# Mutating a minibinder against a Mucorales NAD(P)-binding protein

The target is an NAD(P)-binding protein from Mucorales.

Target sequence: MTGQRLSGKVAIVTGAASGIGFETAVLFAKEGAKVVCADLNEEGTKRTVAKIAEIVGKEGTSVPFKVDVSKEAEVKALVDKAVDTFGKGYRKETRAGKH

Starting minibinder: MKTLEEVLKENPEDFKKAQKIVKIMIKELKKYKKKGESMDMLFVIEVDDGLFFGFEYDSKTGKLTLPYVLNNGKILYSQ

In silico complex, binder last:
């Protein structure tokens, strides 16, 4: 994909299940970012992730995450998901010996 | 640009809400810094329909570097 301005970046996009949030998540992924698609509507985030995989031409560049951003514990879990999924050790199949 | 500043002035509570969420996110990210797991991160926080606040986190300094706003699909920077 041309225009890899965000290659090597990880993005958390809230409101990603529809509307501008969906479009932003797709754009960031097209620019090379790894994206956590976050929204209260879990089914919507799964559709966004599926669309990203279709457009980018490969799986694994985004993940869905259900979150209520008014709840601090859920916001922390969202960050943990981003790091666990796309952090230092991400190499597709980074399951070995990880907690 | 005056448009980013206008959005911030017109939506002070929304901006504050986004900052609060991002502060929680940064606090959590800082737990990973000592393990070499810190990373640059973009936070795009929806606070109202069509209004998103974008933040960039610099993992080297541990600070936000450049807030911006998505307003109906346009990126507005705070410069």
């Amino acid at each position: 994909m041309t225009g890899q301005r965000l290659s090597g970046k990880v993005a958390i996009v809230t409101g990603a299940a529809s509307g501008i949030g969906f479009e932003t998540a797709v754009l960031f992924a097209k620019e090379g970012a790894k994206v956590v698609c976050a929204d209260l509507n879990e089914e919507g985030t799964k559709r966004t992730v599926a669309k990203i995989a279709e457009i980018v031409g490969k799986e694994g560049t985004s993940v869905p995450f259900k979150v209520d951003v008014s709840k601090e514990a859920e916001v922390k879990a969202l960050v943990d998901k981003a790091v666990d999924t796309f952090g230092k050790g991400y190499r597709k199949e980074t399951r070995a010996g990880k907690h | 640009m005056k448009t980013l500043e206008e959005v911030l002035k017109e939506n002070p509570e929304d901006f504050k809400k986004a900052q609060k969420i991002v502060k929680i996110m940064i606090k959590e990210l800082k737990k990973y810094k000592k393990k070499g797991e810190s990373m640059d991160m973009l936070f795009v926080i929806e606070v109202d329909d069509g209004l998103f606040f974008g933040f960039e986190y610099d993992s080297k300094t541990g600070k936000l570097t450049l807030p911006y706003v998505l307003n109906n699909g346009k990126i507005l920077y705070s410069q």

Every structure and every change in binding described here comes from computation, not from measurement.

## E37V

The binder mutation E37V leaves computed binding about where it was. The loop glutamate only grazes the target's V83 and K88, while valine rests against the target's G87, apparently an even trade. The starting design remains the parent, the best design so far, from which each mutant is made.

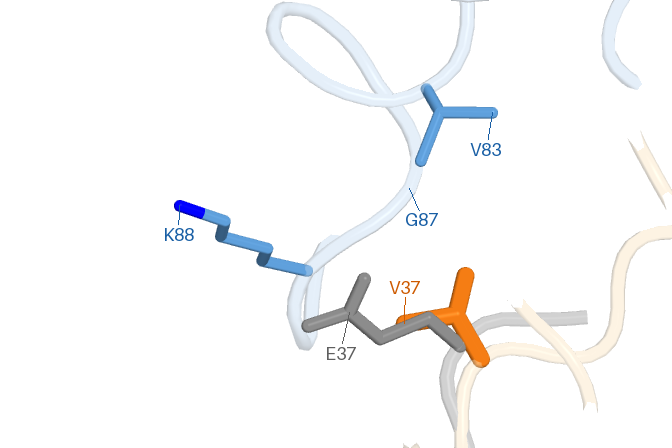
E37V beside the target's V83, G87 and K88, with the old side chain in gray, the new one in orange and target residues in blue. Each close-up shows one of several predicted models, with close polar atoms joined by dashes; the discussion ignores those that don't recur across predictions.

## L70I

L70I is expected to help, and this mutant becomes the parent. Leucine and isoleucine both sit against the target's T24 from the binder's fourth strand. Since the partner is unchanged, the gain may come from shape: isoleucine branches at its beta carbon, which tends to suit strands, and it keeps the contact hydrophobic.

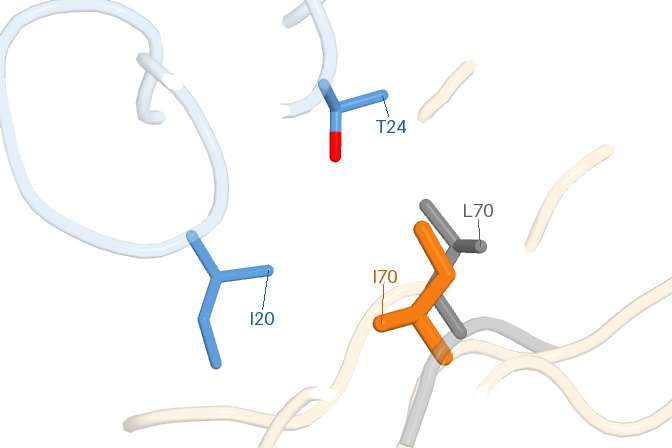
L70I with the target's I20 and T24.

## V44F

The calculation disfavors V44F, so valine stays. This first-strand residue makes backbone hydrogen bonds to the target's I12 and T14, and its side chain meets the target's V13 and F28. Phenylalanine keeps all of these and reaches the target's T24, but the binder's L42 loses touch with F28. The ring may crowd a space that valine already fills well.

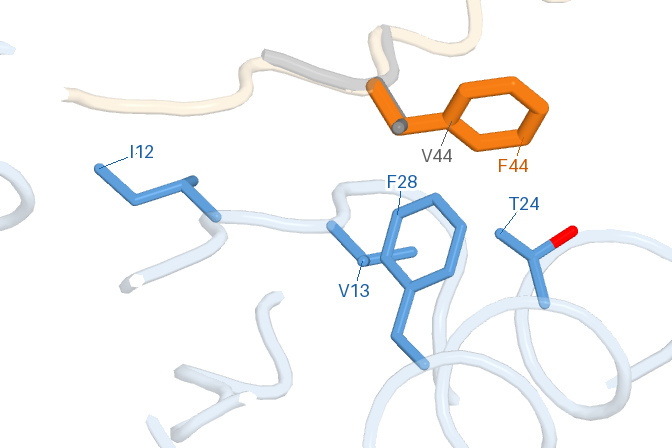
V44F among the target's I12, V13, T24 and F28.

## V69I

Computed binding goes up with V69I, which joins L70I in the parent. Neither residue at this fourth-strand position makes a lasting contact with the target, although the binder's L42 now touches the target's K9. The extra carbon might improve the binder's internal packing, but the contacts offer no direct explanation.

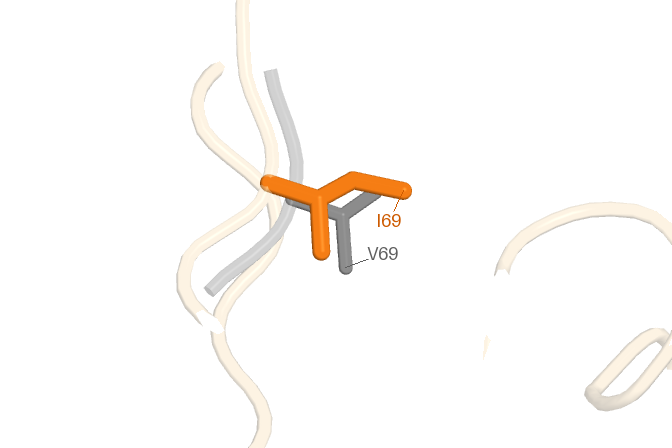
V69I, with no target residue near enough to be drawn.

## S38K

The S38K mutant underperforms in silico and is dropped. The loop serine has no stable partner on the target, and lysine only brushes the target's Y90. Elsewhere, the binder's E28 gains a salt bridge to the target's K92, while the binder's L42 loses the target's F28. These mixed shifts leave the cause unclear.

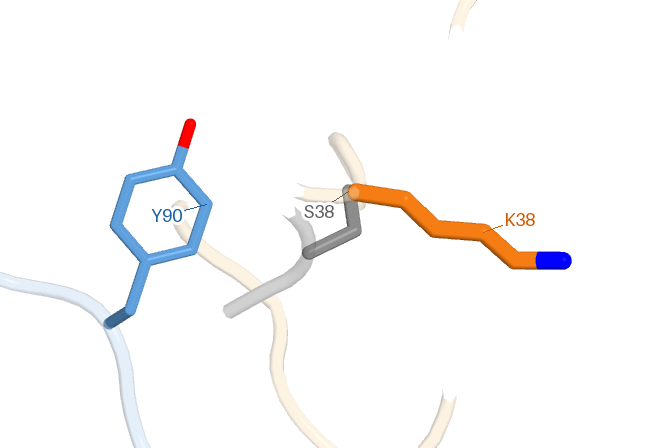
S38K near the target's Y90.

## F43L and E46Q

Together, F43L and E46Q are computed to be favorable, and both are carried forward. These first-strand positions keep their partners: residue 43 lies against the target's I12, and residue 46 touches the target's G15 and makes a backbone hydrogen bond with its T14. The preceding binder loop gains contacts, with E37 meeting the target's R91, and M39 and D40 engaging the target's Y90.

Glutamine removes a negative charge that lies near the target's D39 in the starting design, and leucine may fit more easily than an aromatic ring. Either could account for the gain.

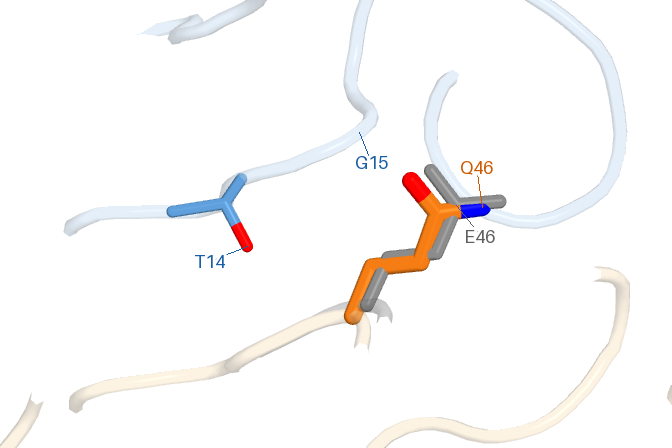
E46Q with the target's T14 and G15.

## E37V and G50N

Combining E37V with G50N is expected to hurt, so the parent stands. Residue 37 leaves the target's R91 for its V83 and Y90, and the binder's D40 loses its hydrogen bonds to Y90. In another loop, asparagine 50 settles against the target's I20, which glycine hardly reaches. This mutant alone cannot show which mutation is responsible.

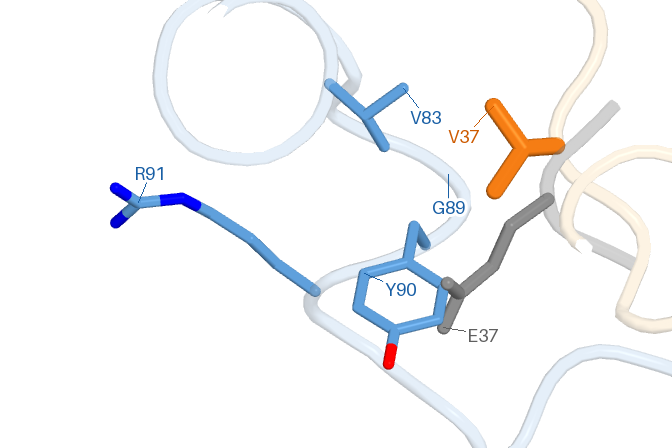
E37V with the target's V83, G89, Y90 and R91.

## L29F

With L29F, computed binding goes down, and leucine is retained. From the binder's second helix, leucine contacts V79 on a target helix, whereas phenylalanine points toward the target's V83 and Y90. The binder's M39 loses its own contact with V83, suggesting that the larger ring gives up a useful position and intrudes on a neighbor's.

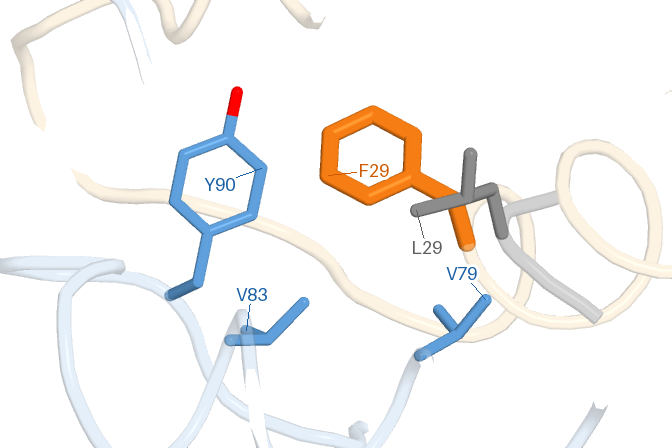
L29F with the target's V79, V83 and Y90.

## E37V on the current parent

On its own, E37V is now strongly disfavored by the calculation and is not kept. Valine touches the target's V83, giving up the contact that glutamate makes with the target's R91 in this parent, and the binder's M39 and D40 let go of the target's Y90.

A mutation that is neutral in the starting design has become costly, perhaps because the acidic side chain now has a basic neighbor to lean on. The milder loss alongside G50N hints that the asparagine offsets some of the damage.

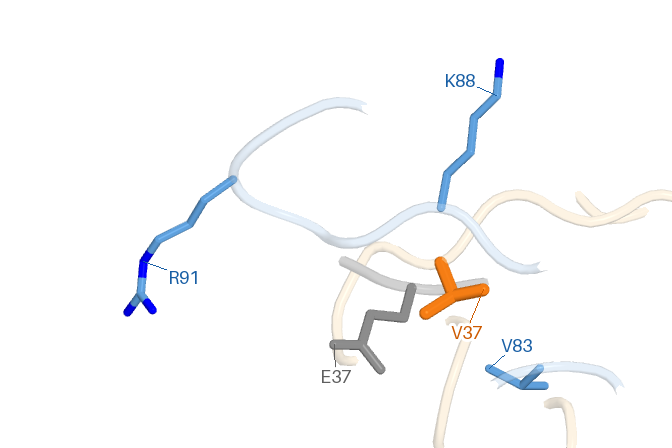
E37V with the target's V83, K88 and R91.

## E37V and Y77I

The mutant carrying E37V and Y77I underperforms badly in silico and is discarded. Valine again exchanges the target's R91 for other partners, here its V83 and Y90. Position 77, on the binder's fifth strand, has no persistent target contact with either side chain. E37V alone gives a similarly large loss, so Y77I evidently provides no rescue.

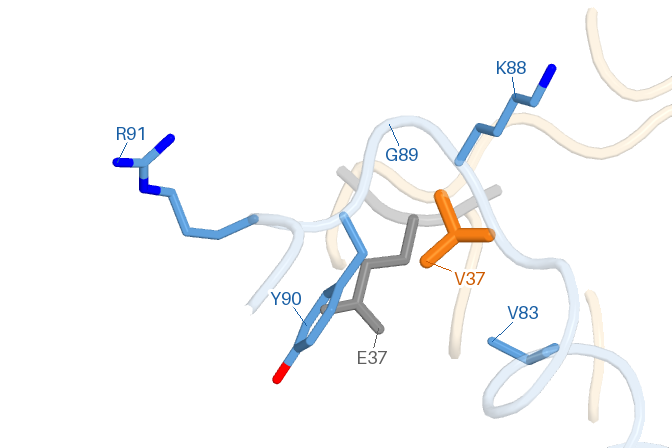
E37V surrounded by the target's V83, K88, G89, Y90 and R91.

## G62D and Y68F

G62D with Y68F is computed to be roughly neutral, and the parent is unchanged. Position 62, on the third strand, stays out of the interface. On the fourth strand, phenylalanine 68 meets the target's F28 just as tyrosine does, suggesting that the hydroxyl is dispensable.

The binder's loop also loses contacts with the target's R91 and Y90, at no net cost. Those contacts may therefore be only part of the E37V story.

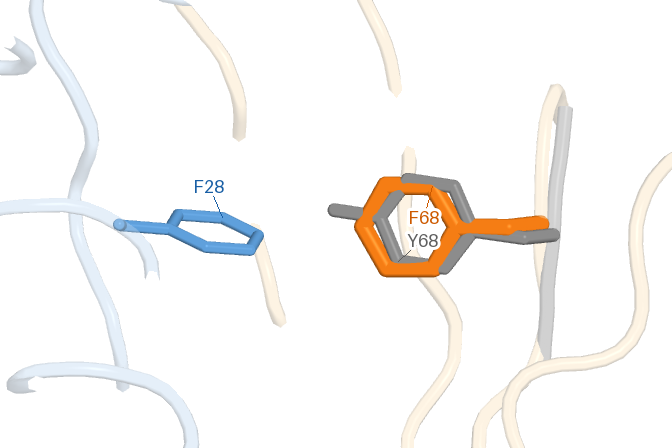
Y68F beside the target's F28.

## S38K on the current parent

S38K is again expected to hurt, and serine stays. This time serine skims the target's Y90 and lysine finds no lasting partner, while the binder's D40 loses its hydrogen bonds to Y90. One reading that fits both attempts is that added positive charge is unwelcome near this lysine- and arginine-rich stretch of the target.

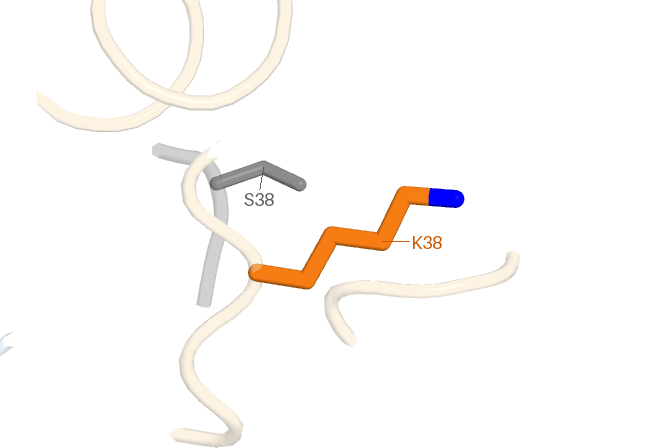
S38K, with no target residue within drawing range.

## Y32V

Y32V is computed to be unfavorable and is left behind. Tyrosine reaches from the second helix to lie against the target's D80 and V83, hydrogen bonding to D80. Valine keeps only V83. It is shorter and has no polar group for the aspartate, which probably explains the loss.

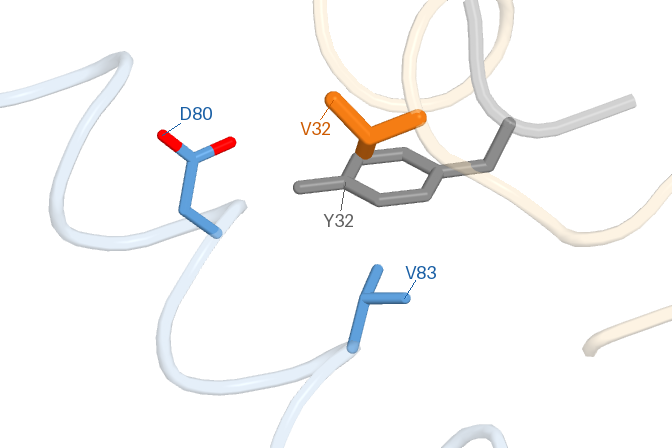
Y32V with the target's D80 and V83.

## I70Q

Computed binding goes down sharply with I70Q, so isoleucine remains. Glutamine replaces a nonpolar contact with the target's T24 by a hydrogen bond to the same residue. An amide must shed water to enter an interface, and the new bond may not repay that cost. Taken with L70I, this points to a preference for a branched hydrophobic side chain.

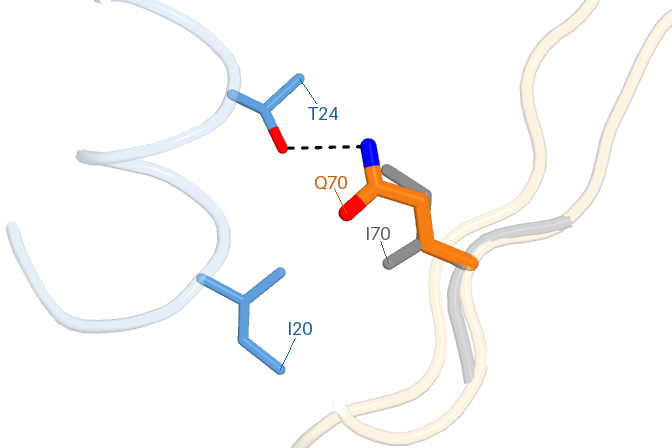
I70Q with the target's I20 and T24.

## K33R and E37V

The calculation strongly disfavors K33R paired with E37V, and neither is adopted. Position 33, on the second helix, has no regular target partner as lysine or arginine. Residue 37 once more moves from the target's R91 to its V83, and the binder's D40 loses its bonds to the target's Y90. The resemblance to E37V alone makes valine the likelier cause.

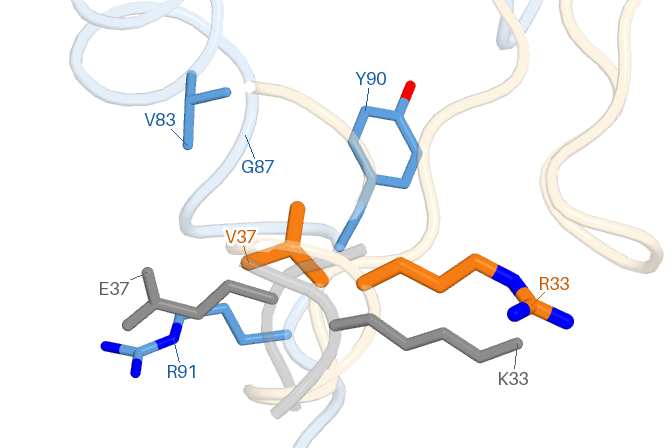
E37V and K33R with the target's V83, G87, Y90 and R91.

## L42F and F52M

L42F together with F52M is expected to hurt considerably, and the parent is retained. On the first strand, phenylalanine 42 preserves leucine's backbone bonds to the target's V10 and I12 and its contacts with the target's L6, A11 and F28, and adds K9. On the second strand, methionine 52 keeps the target's I20 and G21 and adds T24.

The added contacts do not explain the drop. Crowding at 42 or the loss of a rigid ring at 52 might, but the two cannot be separated.

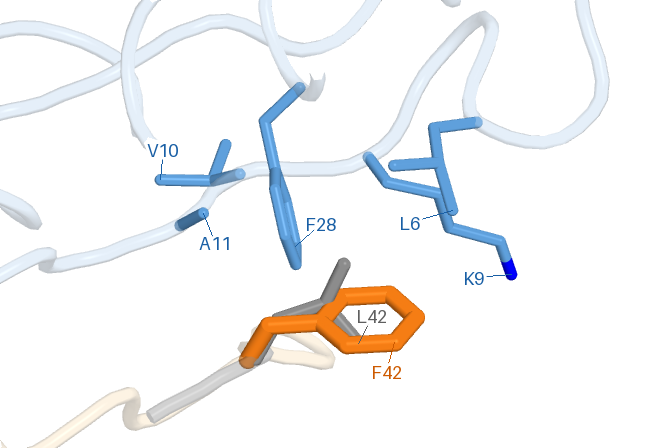
L42F among the target's L6, K9, V10, A11 and F28.

## V47Q

V47Q performs about as well as the parent in silico and is not taken up. Although it belongs to the binder strand that pairs with the target, neither side chain holds a target contact, which may explain the tolerance. Loop contacts with the target's R91 and Y90 again disappear without a clear penalty.

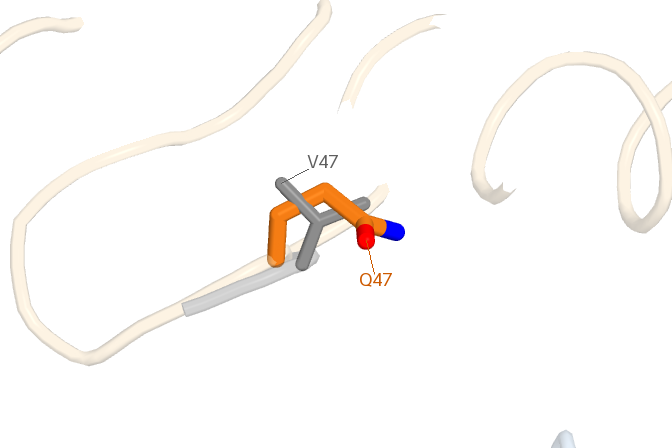
V47Q, with no target residue close enough to appear.

## I21M

The calculation is largely indifferent to I21M, so isoleucine stays. Both side chains touch the target's V69 from the second helix, and methionine extends to the target's V75. Its extra reach may be offset by the cost of holding a more flexible side chain still.

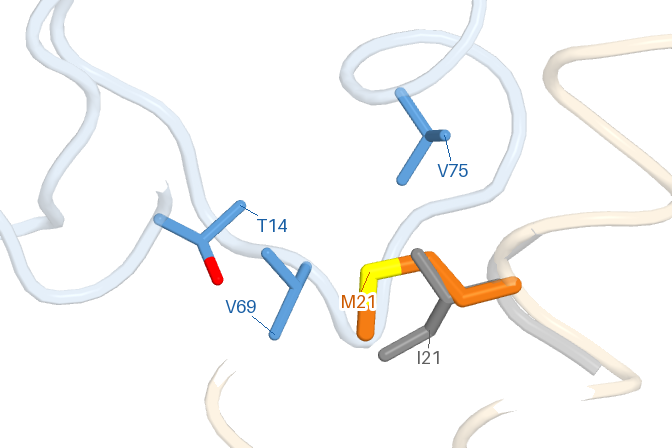
I21M with the target's T14, V69 and V75.

## M25Y and M39Q

The combination of M25Y and M39Q is computed to be highly unfavorable and is rejected. On the second helix, methionine 25 rests on the target's V75 and V79, and tyrosine additionally reaches its I12 and L78. In the loop, methionine 39 spans the target's V10, V83, G87 and Y90. Glutamine keeps only V83 and hydrogen bonds to the backbone of the target's K88. Both mutations bring polar groups into largely greasy surroundings, so either or both could be responsible.

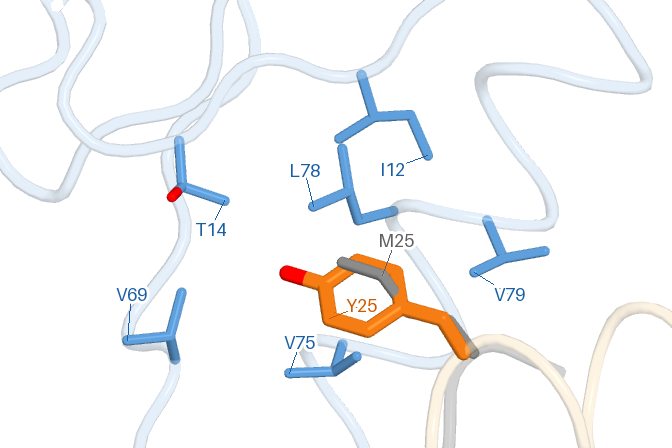
M25Y among the target's I12, T14, V69, V75, L78 and V79.

## The final design

The best design carries F43L, E46Q, V69I and L70I. It far outperforms the starting design in silico, and its interface is predicted with confidence.

Final sequence: MKTLEEVLKENPEDFKKAQKIVKIMIKELKKYKKKGESMDMLLVIQVDDGLFFGFEYDSKTGKLTLPYIINNGKILYSQ

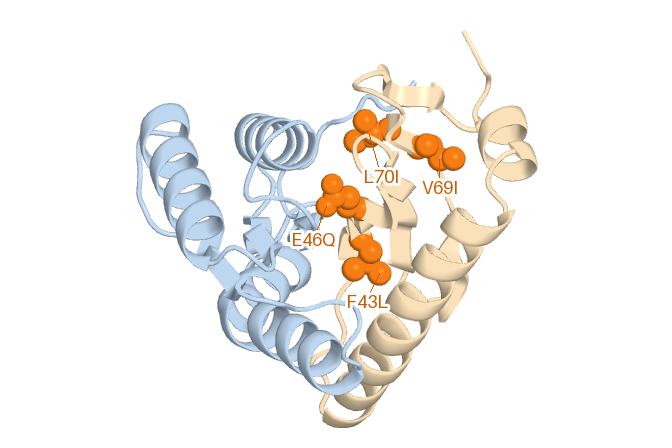
The whole final complex, with the target in pale blue, the binder in pale orange and side chains that differ from the start as orange spheres.

## What this target wants from a binder

The predictions favor a binder strand that pairs with the target's V10, I12 and T14 through backbone hydrogen bonds. Moderately sized hydrophobic side chains suit binder positions 41 to 44, with a neutral glutamine at 46, though the benefits of L43 and Q46 are only seen together. Alongside this strand, the best model places the binder's I70 on the target's T24, and aromatic rings at binder positions 52 and 68 on the target's I20 and F28, respectively.

Against the target helix bearing V75, V79 and V83, the calculations favor the binder's nonpolar M25, L29 and M39, with Y32 supplying a hydrogen bond to the target's D80. In the adjoining binder loop, they prefer glutamate at 37 once it lies beside the target's R91, and serine over lysine at 38.

The predictions argue against bulky rings at binder positions 29 and 44, a polar residue at 70 and a short side chain at 32, as well as the pairs L42F with F52M and M25Y with M39Q. Reaching more target residues is no guarantee of better computed binding: the gains here come from conservative mutations that keep their existing partners.